# Fitting a minibinder to a hemerythrin family protein

The surface that concerns us lies along the helices of a hemerythrin family protein, where hydrophobic side chains sit among polar and charged ones. Our binder for this target was a 65-residue minibinder.

Here is the target: MTIAVWRDEYHTGHPEIDQQHQQLFQLVNQIHHLTQSEQPDHAAIYSQLNEFASCAITHFDLEEALMAQHGYPNFAVHCQTHRALVNKVQTLLTKFDQTAETQVAVVTEVLADWMVHHIRGEDRQMIRFFQASNAVEISGSLISTGIERIAELSQA

And here is the starting binder: MSDEAIDGIKARYEAKYGPFEPDGDYTYAEFLEVLTPEDKAWFASQEAPVFTAVAVMKEIRRRSQ

Here is the predicted structure of the unmutated complex.
Amino acid sequence: MTIAVWRDEYHTGHPEIDQQHQQLFQLVNQIHHLTQSEQPDHAAIYSQLNEFASCAITHFDLEEALMAQHGYPNFAVHCQTHRALVNKVQTLLTKFDQTAETQVAVVTEVLADWMVHHIRGEDRQMIRFFQASNAVEISGSLISTGIERIAELSQA
Amino acid sequence: MSDEAIDGIKARYEAKYGPFEPDGDYTYAEFLEVLTPEDKAWFASQEAPVFTAVAVMKEIRRRSQ
């Protein structure tokens, strides 16, 4: 069963971010599917949870680097949401031996809900800020060159 | 969290940001802005405040359908 359904509106327009988002959706769906087996493979579930955590951390590092680069105003709150996800997965991994498959399945549903809300809200706002900053920086670079030309013309 | 508190958050959010739509943009930062001090204390008391907030936002979205 696919619990994290990718939709075209989730595309941010940043190719690497979009690829990483889709990879995380695939991983959470695979983990949830494994928990639904008549004879769940505990080692496979654990391995896939570790892969999800690793991919999430790598993805969040990229987003956080971009936010810092652009001076994103909501950096701290956005990073707080990243820490919450990583902490959730790490807690599950730490307690995995004492965690029933039905509880793992519930966590995967919570992670899927989190990802959809995060992508639609936090990431979309973040990307819109980057695009406005890049347009200003690109226009600023072009405006810098063009401001010199406009200043020359205006002074003439 | 009570139904009254959830309805309060929904009303304050909608007054500030417009109606909840199934495909609307909602951020945790915006959610925080419409919490009363009592709401903030309640979320802070939860084991996973951010995940609890996501659950509440999902519930508000459900009630808006």
């Amino acid at each position: 069963m696919t619990i994290a359904v990718w939709r075209d509106e989730y595309h941010t327009g940043h190719p690497e971010i979009d690829q990483q988002h889709q990879q995380l959706f695939q991983l959470v769906n695979q983990i949830h599917h494994l928990t639904q087996s008549e004879q769940p493979d505990h080692a496979a579930i654990y391995s896939q949870l570790n892969e999800f955590a690793s991919c999430a951390i790598t993805h969040f590092d990229l987003e956080e680097a971009l936010m810092a680069q652009h001076g994103y105003p909501n950096f701290a709150v956005h990073c707080q949401t990243h820490r919450a996800l990583v902490n959730k997965v790490q807690t599950l991994l730490t307690k995995f031996d004492q965690t029933a498959e039905t509880q793992v399945a519930v966590v995967t549903e919570v992670l899927a809900d989190w990802m959809v809300h995060h992508i639609r809200g936090e990431d979309r706002q973040m990307i819109r800020f980057f695009q406005a900053s890049n347009a200003v920086e690109i226009s600023g670079s072009l405006i810098s060159t063009g401001i010199e030309r406009i200043a020359e013309l205006s002074q003439a | 969290m009570s139904d009254e508190a959830i309805d309060g958050i929904k009303a304050r959010y909608e007054a500030k940001y417009g109606p909840f739509e199934p495909d609307g943009d909602y951020t945790y930062a915006e959610f925080l802005e419409v919490l009363t001090p009592e709401d903030k204390a309640w979320f802070a008391s939860q084991e996973a405040p951010v995940f609890t907030a996501v659950a509440v936002m999902k519930e508000i979205r459900r009630r808006s359908q």

In each round, a script mutated the best binder so far, which I'll call the working design. Every structure and binding effect I describe was computed, not measured.

## Round 1: T27K/Y28N

We begin with Thr27, in a binder loop, and Tyr28, in helix 2. The starting design had no reliable placement on the target, so neither had contacts I can name. Computationally, the binder carrying T27K/Y28N bound unfavorably compared with the working design. Its placement was also uncertain, leaving no structural explanation.

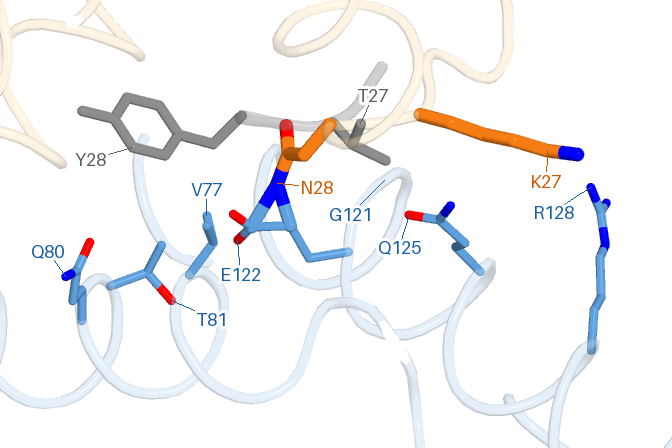
T27K/Y28N near target Val77, Thr81, Glu122 and Gln125, with old side chains gray, new ones orange and target residues blue. The close-ups each come from a single predicted structure, whose polar contacts are dashed; the text goes by what most predictions agree on, which may be fewer bonds.

## Round 2: F51K

Next, Phe51 in binder helix 4, also without assignable partners, traded its ring for a charged chain. F51K was expected to weaken binding. No dependable complex emerged to tell us why.

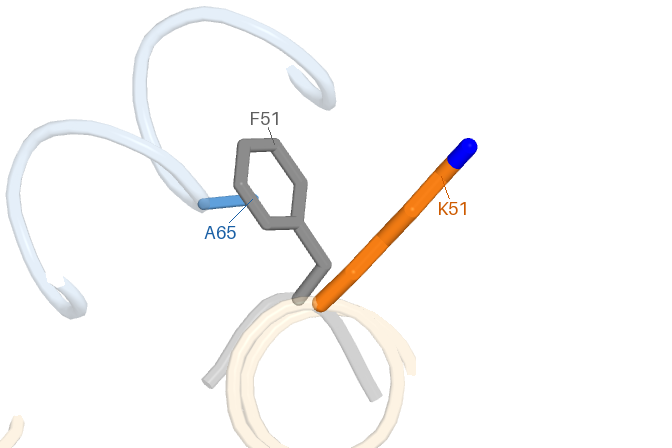
F51K near target Ala65, with the old binder laid onto the new pose.

## Round 3: E30V/V54A

This pair removed a charge from binder helix 2 and shortened a side chain in helix 4, both with unknown contacts. Versus the working design, the E30V/V54A variant was probably the weaker binder in the calculation. It too lacked a settled position, and the starting sequence stayed.

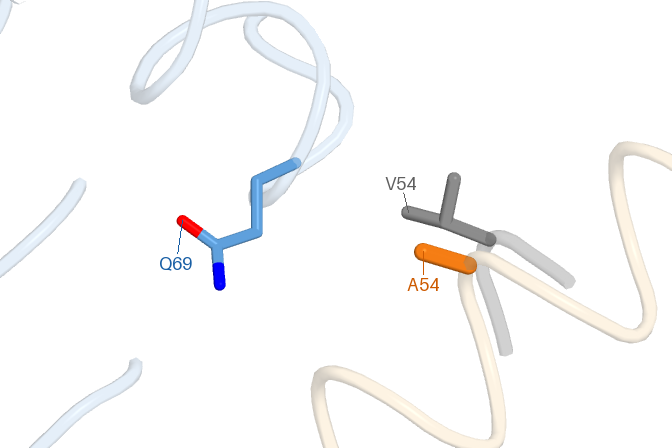
V54A near target Gln69, with the old binder superimposed on the new pose.

## Round 4: A48D

Ala48, a binder loop residue with no established partner, became aspartate. In the A48D variant, the binder's predicted hold on the target was far stronger, and this became the working design.

Now we had a complex to read, in which Asp48 formed a salt bridge with target Lys88. Plausibly, that charge pair helped position nearby helix 4 against the target.

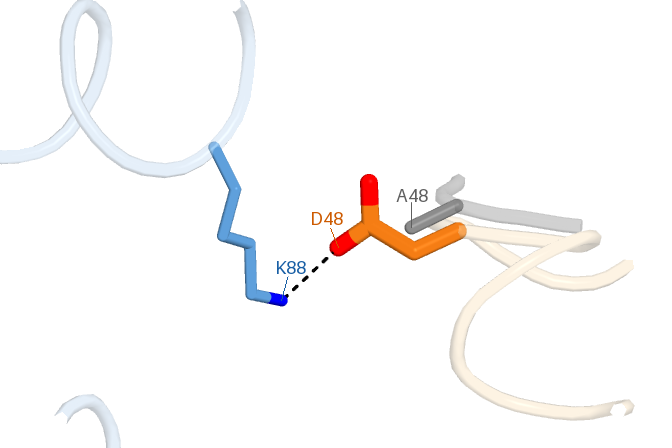
A48D beside target Lys88.

## Round 5: Y28F/E30Y

In binder helix 2, Tyr28 rested against target Val77 and Thr81 and made a backbone hydrogen bond to Glu122, while Glu30 hydrogen-bonded to target Gln125. What happened to modelled binding with Y28F/E30Y was that it went down sharply.

The binder no longer had a trustworthy placement. Losing the Gln125 bond may have mattered, but we can't separate the two mutations here.

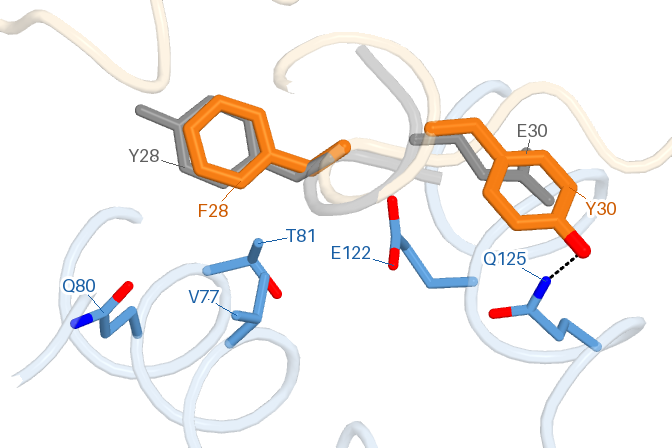
Y28F/E30Y with target Val77, Thr81, Glu122 and Gln125.

## Round 6: F51M

The binder's Phe51 sat in a largely hydrophobic pocket formed by target Ala84, Leu85, Lys88, Val110, Leu111 and Trp114. In this binder, F51M greatly reduced predicted binding.

Methionine missed Lys88 and Leu111, and binder Asp25 lost its packing against target His117. A slim, flexible chain presumably filled this pocket less fully than the ring had.

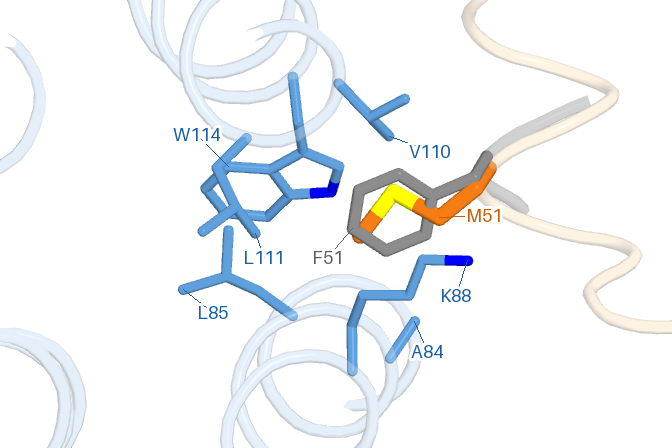
F51M among target Ala84, Leu85, Lys88, Val110, Leu111 and Trp114.

## Round 7: Y28F/V50L

Binder Tyr28, lying against target Val77 and Thr81, changed alongside Val50, which touched target Thr81 and Ala84 from helix 4. Computationally, the binder carrying Y28F/V50L bound less favorably than the working design.

Phe28 kept the backbone bond and leaned on Glu122, but left Val77. Leu50 retained only Ala84, and binder Phe51 lost target Leu111. The pair seems to have disturbed a close fit.

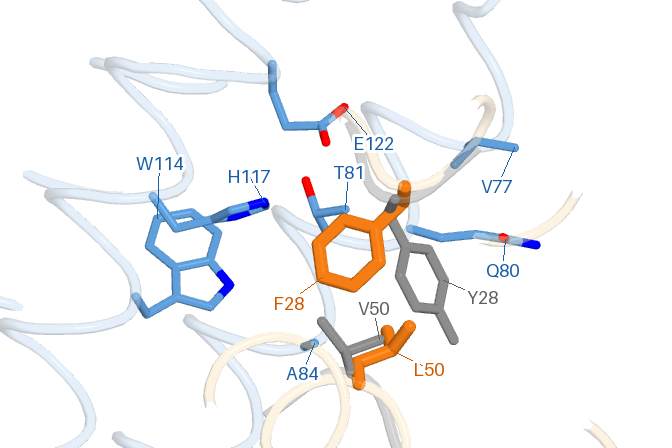
Y28F/V50L with target Val77, Thr81, Ala84 and Glu122.

## Round 8: F51L

Back in the pocket between target Leu85 and Trp114, binder Phe51 became leucine. F51L was expected to weaken binding substantially.

Leucine reached only Lys88 and Trp114. Elsewhere, binder Asp25 exchanged packing with target His117 for Arg124, and Val50 picked up target Gln80. I infer that hydrophobicity wasn't enough without the right reach and shape.

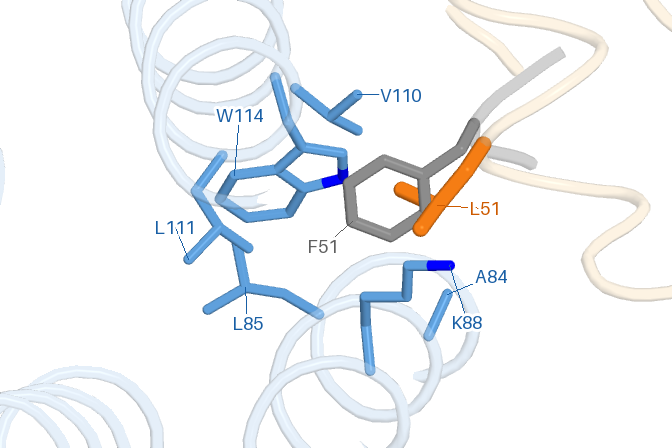
F51L with target Leu85, Lys88, Val110 and Trp114.

## Round 9: F51W

What about a larger ring in place of binder Phe51, in that same pocket? Versus the working design, the F51W variant was predicted to be much the weaker binder.

Tryptophan touched target Lys88, Val110 and Leu111 but lost Ala84, Leu85 and Trp114. The Asp48 salt bridge broke, although binder Asp25 and Arg61 gained bridges to target Arg124 and Asp113, respectively. The extra bulk probably shifted helix 4.

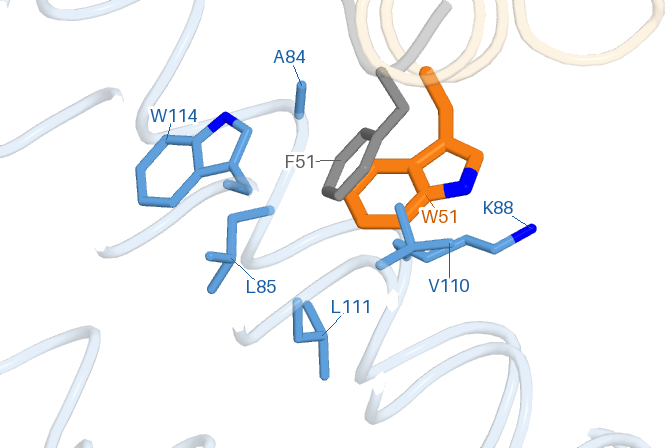
F51W with target Lys88, Val110, Leu111 and Trp114.

## Round 10: K58R

Further along binder helix 4, Lys58 lay against target Asp113 and formed a salt bridge with it. In the K58R variant, the binder's computed hold on the target was far weaker.

Yet arginine kept both interactions. The contacts don't explain this loss, so be careful about assuming that equal charges are interchangeable.

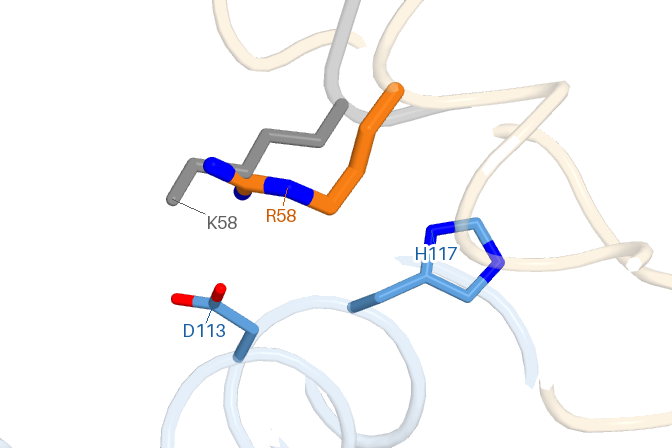
K58R beside target Asp113 and His117.

## Round 11: R61E

Arg61, also in binder helix 4, sat close to another positive charge, target Arg120. With R61E, what happened to predicted binding was that it went down.

Glu61 did bridge to Arg120. However, binder Pro22 lost its backbone bond to that arginine, and Asp25 lost its packing against target His117 and Arg120. Despite new contacts from binder Asp25 and Tyr26, rearranging the loop may have cost more than the bridge returned.

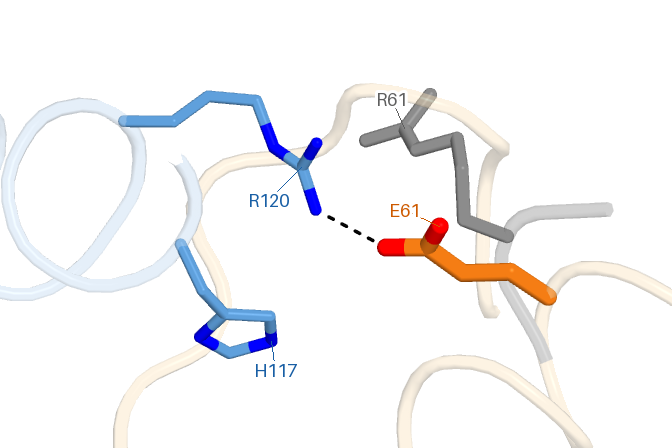
R61E beside target His117 and Arg120.

## Round 12: D25E/F51Y

Asp25, in the binder loop, hydrogen-bonded to target His117 and held Arg120 through both a backbone bond and a salt bridge. Binder Phe51 occupied the hydrophobic pocket. In this binder, D25E/F51Y severely reduced modelled binding.

No reliable arrangement survived. A longer acid might have strained the loop, or a buried hydroxyl might have suited the pocket poorly, but neither was tested alone.

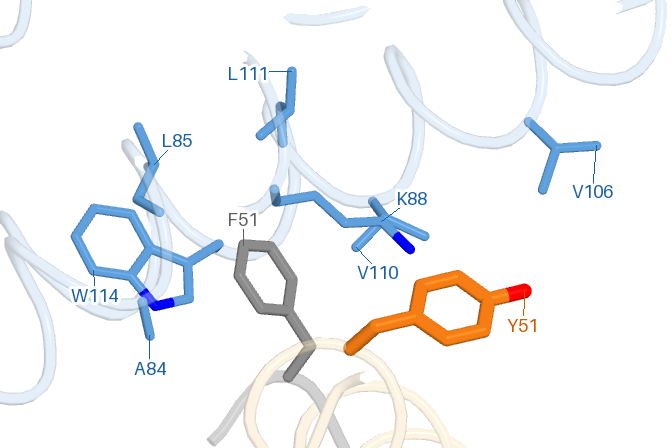
F51Y with target Leu85, Val106, Val110, Leu111 and Trp114.

## Round 13: A29Y

Little Ala29, in binder helix 2, touched only target Val77. Computationally, the binder carrying A29Y bound unfavorably compared with the working design, which still carried just A48D.

Tyrosine hydrogen-bonded to target Tyr72 and His78 and lay against Asn74, Val77, Glu122 and Gln125. Meanwhile, binder Asp25 lost its packing with target His117 and bridged to Arg124. Perhaps making room for the ring unsettled the loop, offsetting those new contacts.

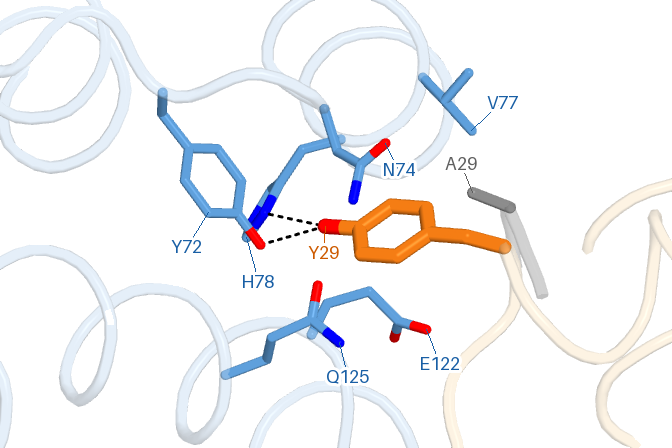
A29Y among target Tyr72, Asn74, Val77, His78, Glu122 and Gln125.

## Round 14: Y13L/F51M

Tyr13, in binder helix 1, had no persistent target partner, while Phe51 filled the pocket beside target Trp114. Y13L/F51M was expected to improve binding, and both mutations joined the working design.

Leu13 also stayed off the target. Met51 reached Ala84, Leu85, Val110, Trp114 and, this time, Lys88. Remember that F51M alone had fared badly, so Y13L made the difference when methionine was present, perhaps by adjusting the binder's internal packing. We don't know what it would have done alongside phenylalanine.

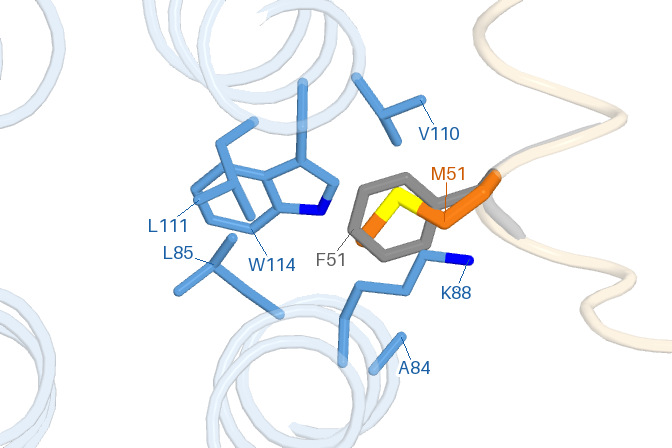
F51M with target Ala84, Leu85, Lys88, Val110 and Trp114.

## Round 15: E21R/D25I

Two acids in the binder loop changed together. Glu21 had bridged to target Arg124, while Asp25 had touched His117 and held Arg120 by backbone and charge. In the E21R/D25I variant, the binder's predicted hold was far weaker.

Arg21 found no lasting partner, and Ile25 kept the packing without the polar bonds. Binder Gly24 also lost its backbone bond to Arg120. The likely lesson is that this arginine-rich patch preferred an acidic loop.

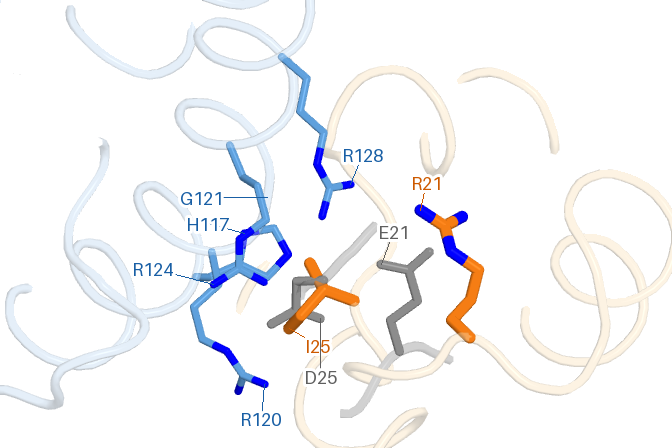
E21R/D25I with target His117, Arg120, Arg124 and Arg128.

## Round 16: T27Y

Thr27, just before binder helix 2, nestled against target Glu122 and Gln125. What happened to computed binding with T27Y was that it fell steeply.

The binder adopted a different pose, in which Tyr27 had no consistent target contact. I suspect the ring couldn't fit where threonine had.

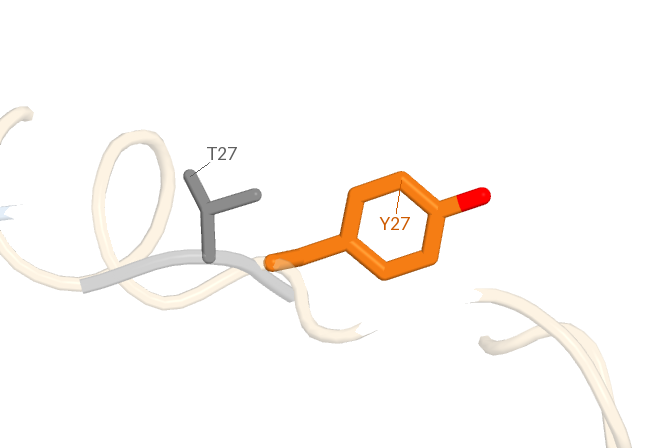
T27Y, with the old binder overlaid on the new pose.

## Round 17: D23G

Binder Asp23, in the loop, touched target Glu9 and formed a salt bridge with Arg124. In this binder, D23G did not appreciably alter predicted binding, and the working design kept aspartate.

Gly23 made a backbone hydrogen bond to Arg124, while binder Pro22 lost its bond to target Arg120. Gains and losses may have roughly cancelled.

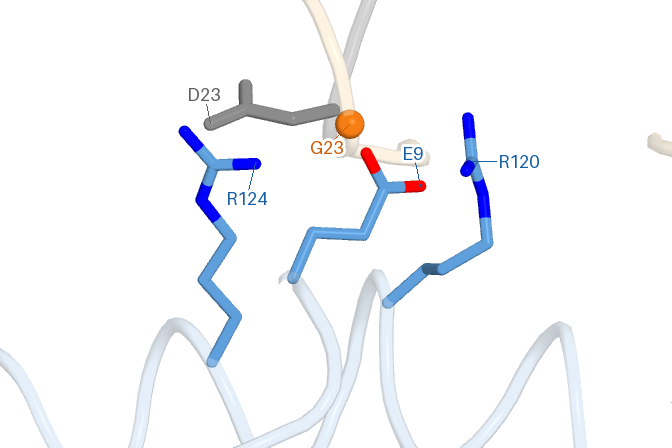
D23G with target Glu9, Arg120 and Arg124.

## Round 18: F20L

Phe20, in the same binder loop, only grazed target Arg120. Computationally, the binder carrying F20L bound favorably compared with the working design, and the mutation was kept.

Leu20 had no sustained contact with the target, so its contacts don't explain the gain. A smaller side chain may have let the loop settle more comfortably.

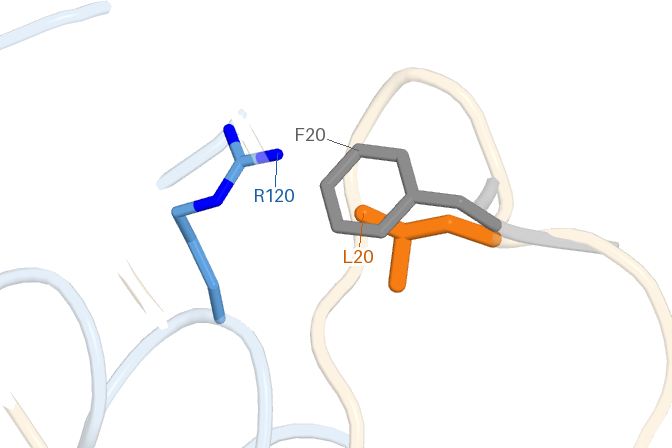
F20L near target Arg120.

## What this target wants from a binder

The best design overall carried Y13L/F20L/A48D/F51M. It had a confidently modelled interface and was predicted to bind far better than the start.

Here is its sequence: MSDEAIDGIKARLEAKYGPLEPDGDYTYAEFLEVLTPEDKAWFASQEDPVMTAVAVMKEIRRRSQ

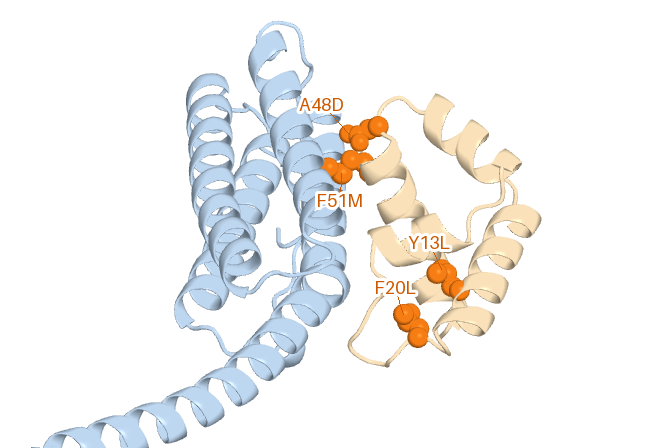
The final complex, with the target pale blue, the binder pale orange and side chains that differ from the start as orange spheres.

So what did the predictions favor? First, they favored a closely fitted helix 4: Met51 in the target pocket around Leu85, Val110 and Trp114, flanked by Val50 on target Ala84 and Val54 on Trp114 and His117, with Lys58 paired to target Asp113. Position 51 suited phenylalanine, or methionine when Leu13 accompanied it. Aspartate at binder position 48 gave the one large gain, although its bridge to target Lys88 wasn't among the final contacts.

Second, they favored an acidic loop across the target's arginines. Binder Glu21 bridged to Arg124 and Arg128, while Pro22, Gly24 and Asp25 held Arg120 through backbone hydrogen bonds. Just beyond, compact Thr27 and Ala29 flanked Tyr28, which lay against target Val77 and Thr81.

They disfavored tyrosine at binder positions 27 and 29, leucine or tryptophan at 51, arginine at 58, glutamate at 61, and replacing the acids at 21 and 25 together. Throughout, an added contact was no guarantee of better predicted binding, while leucines at 13 and 20 helped without any steady contact with the target.